Side-chain replacements in a minibinder against a TnsA domain protein

The target was the TnsA endonuclease N-terminal domain-containing protein from Flavobacteriaceae bacterium CG_4_9_14_3_um_filter_33_16.

Target sequence: MKKPKFSRGEFIPKNPEKYIGTYPIIYRSSWELVLMHRCDQHPNIQKWASESIKIPYWNPYKKGAPGIPNTIYIPDFLMQYIDKNGKQHVDIVEIKPLNQTVREKARGTRNKILLSINKMKWKTAQKWCAARGYRFRIMTERDMFAQLTGTKRKKRK

Starting binder sequence: MFFDFDAEFMLEMIANLRRMIRRVASSPGASSRESKKQLRHYRRLFRFFRRAYRRAKRRERRR

The predicted pose of the binder on its target:
Amino acid sequence: MKKPKFSRGEFIPKNPEKYIGTYPIIYRSSWELVLMHRCDQHPNIQKWASESIKIPYWNPYKKGAPGIPNTIYIPDFLMQYIDKNGKQHVDIVEIKPLNQTVREKARGTRNKILLSINKMKWKTAQKWCAARGYRFRIMTERDMFAQLTGTKRKKRK
Amino acid sequence: MFFDFDAEFMLEMIANLRRMIRRVASSPGASSRESKKQLRHYRRLFRFFRRAYRRAKRRERRR
């Protein structure tokens, strides 16, 4: 099955009362658009936001003192939802398509720098979420369509 | 959980994409390059979810 390619656009929710982020709501990939529709329409998702959380982190390839935050990470989504047991959760979600993951593991100095920056980003985001009782998740299209492929995957940390 | 997209969600996405296509196609700027590009992308997604729905229904029947 060929993966859809997509440009950016504005998302208009049918249930704007669920949205708690900034406007305009912009999707930058097909998978973001799909997840926006899920957030908007799924009854267990109570509140959601797009590109609305700023997490300071240290990028070692930028000017500044080591370990002192010098830039900002903006995750793709925040989602407040009720699980199957009735318990409330807040997830901070980054969508990372599988082809982007493969490219970052490719050889080359620039790709190693990108991987290192992403590791710093994700580590900081996990700590930021843990301090607030939130969960940080990185999702691929495989995670979204697990039932379609017939593959069940255990969640990786 | 809500990230495991099933046949019901595929069907909802098909409906959503039909509405989005109709909205862009009926707008005053529908013939513009930007609108035509967006319609092509929505139509590709529509076909993707239609195929995904059919695949999901076949799996349900084999179970």

All structures and binding effects described here were predicted by computation, not measured.

1. Relative to the starting baseline, G29→E left the predicted association with the target about the same. Neither residue made lasting target contact from this binder loop, which probably explained the tolerance. Elsewhere, binder E12 lost its hydrogen bond to target Q41.

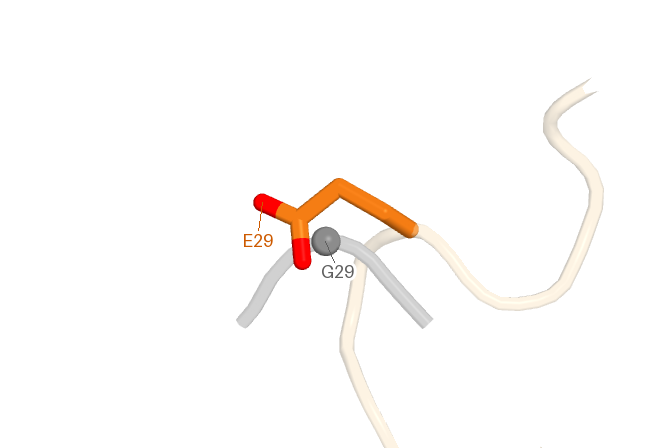
G29→E, with no target residue near enough to draw; close-ups show old side chains in gray, new ones in orange and target residues in blue. Throughout, dashed lines are the polar contacts of just the one model drawn; the text follows the consensus of the predictions, so the two can differ.

2. F3→V with E12→R was classed as sharply affinity-reducing in the predictions, and the binder could not be placed reliably. Binder F3, in the N-terminal loop, had rested against target L35, M79, R137 and M139, and helix 1 residue E12 had hydrogen-bonded to target Q41. Valine may have underfilled that largely hydrophobic patch, but the charge reversal could also have contributed.

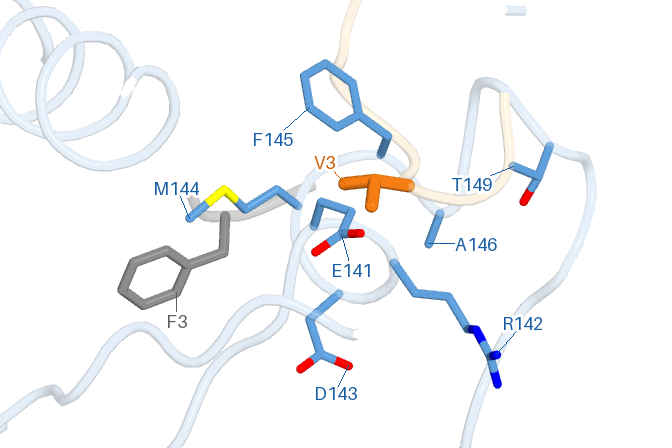
F3→V laid onto the earlier design's pose, near target residues E141 to A146 and T149.

3. The F2→Y, R59→K variant seemed, in the models, to bind more strongly than the baseline, and replaced it. In the N-terminal loop, Y2 kept the backbone hydrogen bond to target R38 and the contacts with I45, M79 and Y81, left H42, and gained a hydrogen bond to D91. In helix 2, K59 only grazed the target, whereas R59 had bonded to the backbone of target L148 and T149. The tyrosine hydroxyl was a plausible source of the gain, though neither replacement was tried alone.

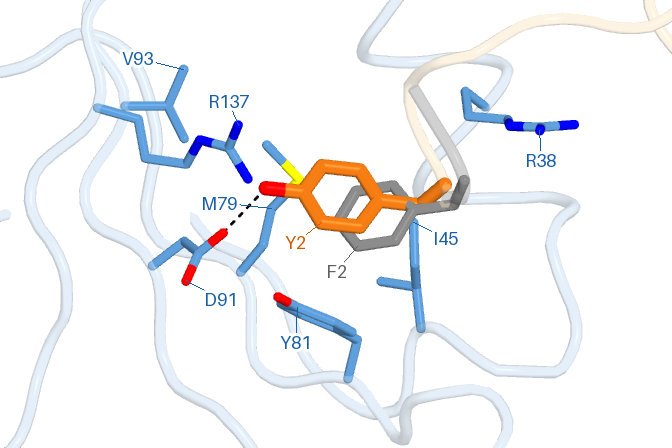
F2→Y among target R38, I45, M79, Y81, D91, V93 and R137.

4. Variant H41→D behaved as an improved binder in the predictions and became the baseline. In helix 2, histidine had hydrogen-bonded to the backbone of target F6. Aspartate still touched F6 but bonded to both the backbone and side chain of target S7, suggesting that a short carboxylate suited this loop. Binder K37 also gained a hydrogen bond to the target K5 backbone, and binder Y2 to target R137.

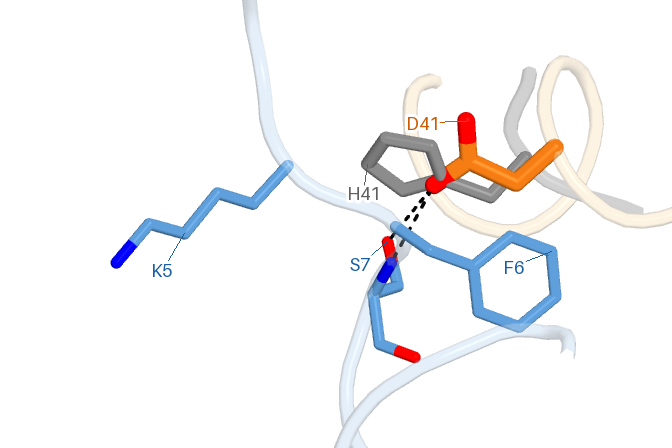
H41→D beside target K5, F6 and S7.

5. Relative to the baseline, E12→H with E34→R strengthened the predicted association, and both were carried forward. Binder E12 had touched target Q41, while the H12 ring lay against H37 too, although binder N16 lost its hydrogen bonds to target K14 and H37. Position 34, in helix 2, made no persistent contact either way. Broader packing by histidine may have helped, but an indirect effect of arginine remained possible.

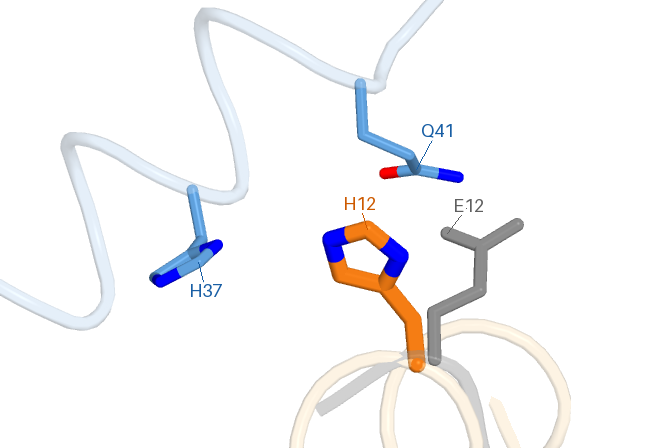
E12→H beside target H37 and Q41.

6. The predictions classed M10→A with R19→L, both in helix 1, as affinity-reducing. Alanine gave up methionine's contact with target L148. Leucine removed a positive charge near target K14 but formed no lasting contact of its own. Lost hydrophobic packing may have outweighed any relief from repulsion.

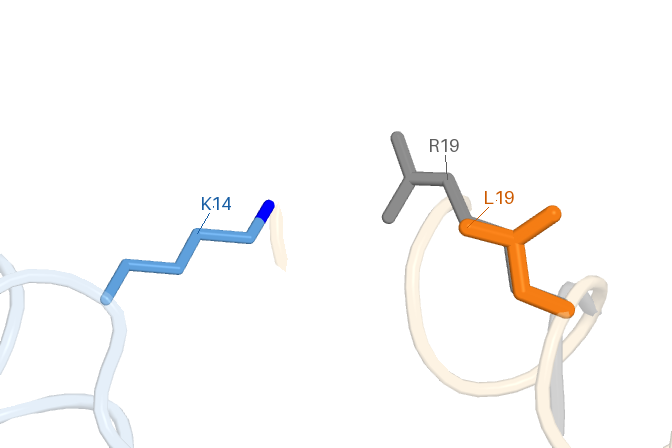
R19→L near target K14.

7. The D4→V, L45→M variant appeared to have weaker predicted binding than the baseline. Binder loop position 4 kept its backbone hydrogen bond to target R38. In helix 2, M45 retained leucine's contacts with target F6 and S30 and also reached L33. Meanwhile, binder M1 lost contact with target H42, and binder Y2 traded target V93 for I45. This pairing could not show which replacement was responsible.

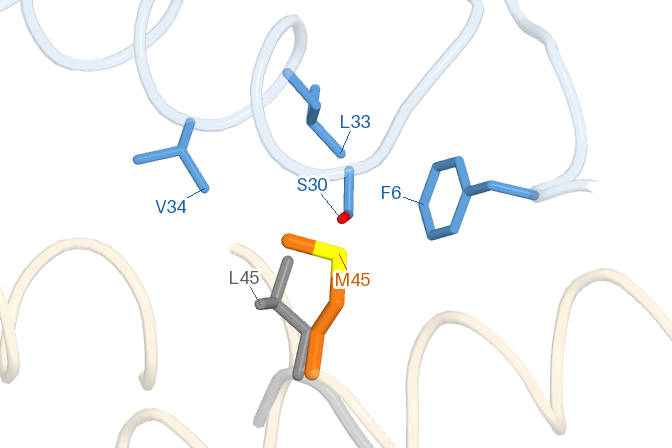
L45→M among target F6, S30, L33 and V34.

8. Variant D4→V with L17→F behaved as a poorer binder in the models. Binder V4 again kept the backbone bond to target R38. In helix 1, L17 had made no regular target contact, whereas F17 reached target S30 and V34. Binder F5 lost its own contact with V34, so the added ring may have disturbed existing packing, though valine could also have been the cause.

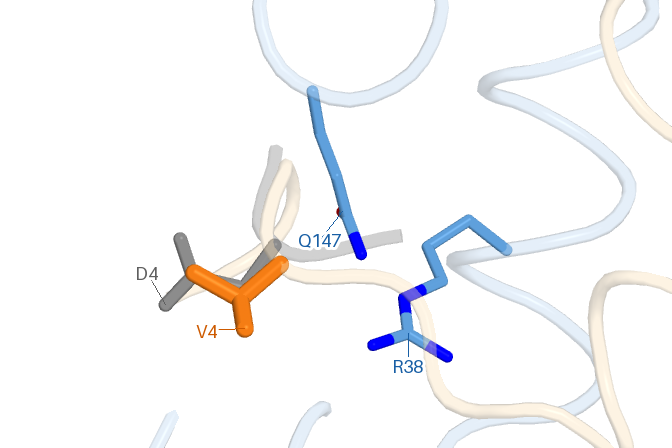
D4→V near target R38 and Q147.

9. Relative to the baseline, M1→I with F48→M greatly weakened the predicted association. At the binder's N-terminus, I1 kept target H42 and Y81, exchanged N44 for I45, and added a backbone hydrogen bond to R38. In helix 2, M48 still met target F145 and L148, but perhaps less snugly than an aromatic ring. Binder K37 and D41 also lost their bonds to the target backbone. Neither replacement was isolated.

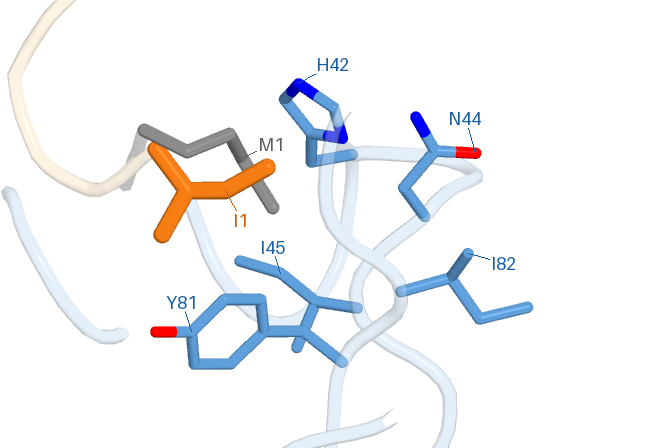
M1→I near target H42, N44, I45, Y81 and I82.

10. M1→D with D4→N came out as affinity-neutral in the predictions, so the baseline stayed. Binder D1 swapped methionine's contacts with target H42, N44 and Y81 for a salt bridge to R137, possibly an even trade. Binder N4 preserved the bond to target R38, as expected for an interaction made through the backbone.

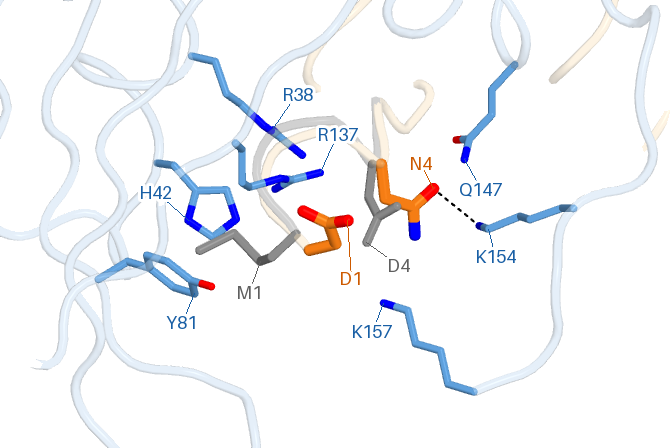
M1→D and D4→N, with target R38, H42, Y81, R137 and Q147 among the residues drawn.

11. The variant carrying only L45→M seemed to bind far more weakly than the baseline in the models. As in trial 7, methionine touched target F6, S30 and L33, so the contacts did not explain the drop. Compact, branched leucine may simply have fitted better. This replacement was harmful enough alone that trial 7 gave no clear evidence against D4→V.

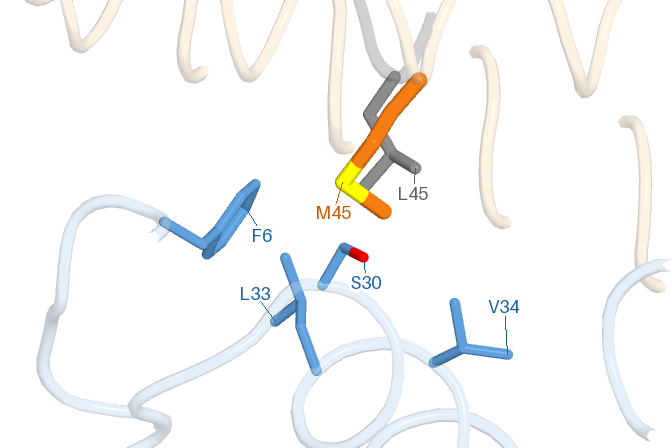
L45→M with target F6, S30, L33 and V34.

12. Variant M1→H behaved, by prediction, as a binder equivalent to the baseline and was not kept. Histidine gave up methionine's packing and only brushed target R38, Y81 and R135. Together with trial 10, this suggested that the first side chain mattered little, making F48→M the likelier, though unproven, cause of the loss in trial 9.

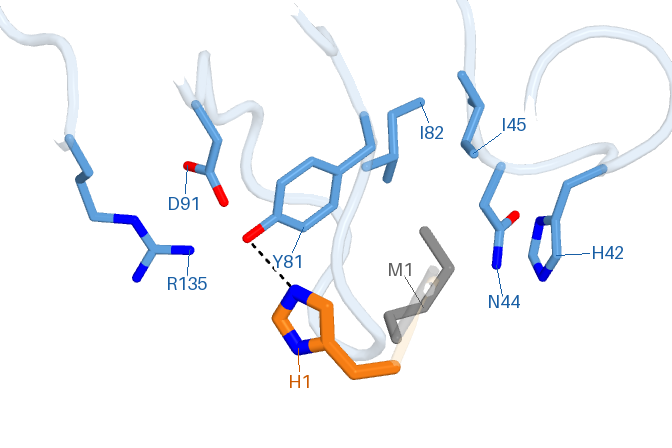
M1→H near target H42, N44, I45, Y81, D91 and R135.

13. Relative to the baseline, F9→Y with Y42→G severely weakened the predicted association, leaving no trustworthy binding arrangement. In helix 1, F9 had nestled against target V34, H37 and R38. In helix 2, Y42 had touched target F6 and hydrogen-bonded to Y27. Glycine removed that side chain and tends to destabilize helices, while a hydroxyl at position 9 may have been hard to accommodate. Either could have been responsible.

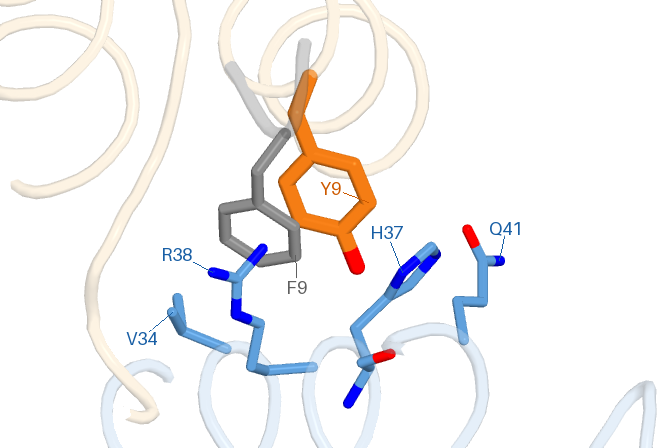
F9→Y beside target V34, H37, R38 and Q41.

14. F49→Q was classed as strongly affinity-reducing, and the predictions did not settle on a dependable complex. From helix 2, binder F49 had contacted both V34 and L148 of the target. A polar amide was probably a poor substitute for a large nonpolar ring between these hydrophobic residues.

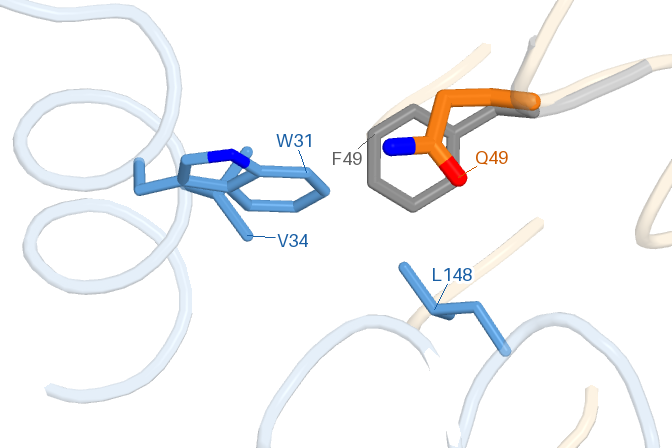
F49→Q laid onto the earlier design's pose, near target W31, V34 and L148.

15. The D41→E variant appeared to bind less strongly than the baseline in the models. Glutamate kept both the charge and the hydrogen bonds to target S7, but neighbouring binder L45 lost contact with target F6. The extra methylene may have shifted the target loop, suggesting that length mattered here as well as charge.

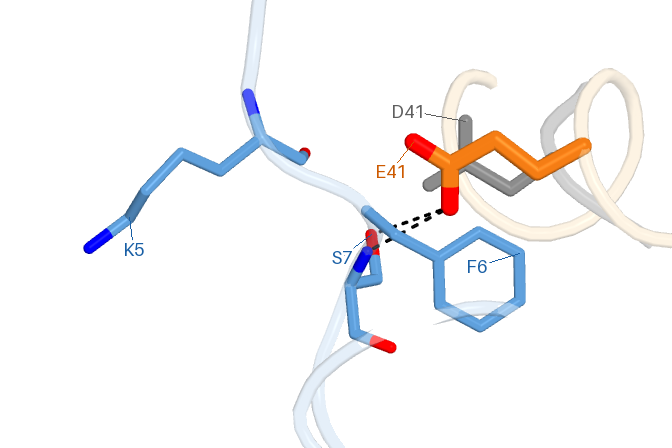
D41→E beside target K5, F6 and S7.

16. Variant D4→E behaved much like the baseline in predicted binding and was not adopted. Binder position 4 kept its backbone hydrogen bond to target R38 and added a bond to Q147. That addition brought no clear benefit, perhaps because polar groups in a loop can bond just as well with water.

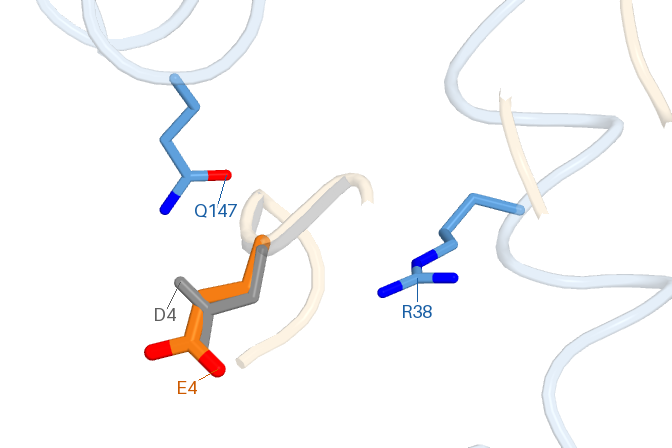
D4→E near target R38 and Q147.

The best design overall was the baseline established in trial 5. It carried F2→Y, E12→H, E34→R, H41→D and R59→K, and its predicted binding was far better than that of the starting design, with a confidently modelled interface.

Final binder sequence: MYFDFDAEFMLHMIANLRRMIRRVASSPGASSRRSKKQLRDYRRLFRFFRRAYRRAKRKERRR

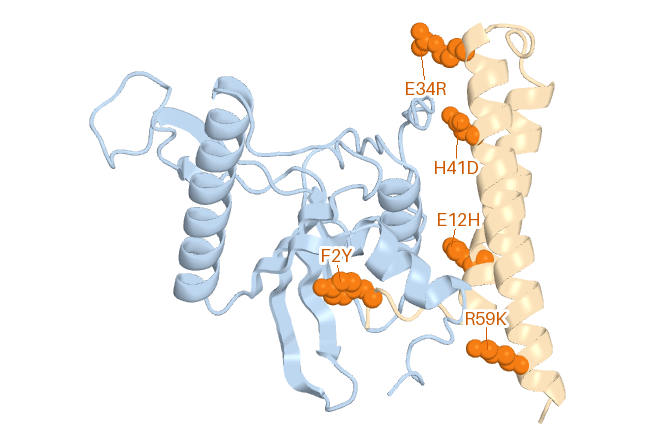
The whole final complex, with the target in pale blue, the binder in pale orange and side chains that differ from the start as orange spheres.

For this target, the predictions favored large nonpolar binder side chains against target V34, L35, M139, M144, F145 and L148, supplied by F3, F5, F9, M10, M13, F48 and F49. The evidence was clearest for F49, since the others were changed only in pairs or not at all. At the target's N-terminal loop, the models preferred aspartate to histidine or glutamate at binder position 41, and leucine to methionine at 45, with binder Y42 linking target F6 and Y27. The favored design also set binder Y2 against target Y81 and D91, and binder H12 against target H37 and Q41, though each arrived with a second replacement.

Binder positions 1, 4 and 29 tolerated some polar or charged replacements without predicted gain. The predictions argued against putting a polar side chain at position 49 or lengthening those at 41 and 45, and, less directly, against shrinking the aromatic and methionine residues in the hydrophobic contact area. Reaching more target residues did not by itself improve predicted binding.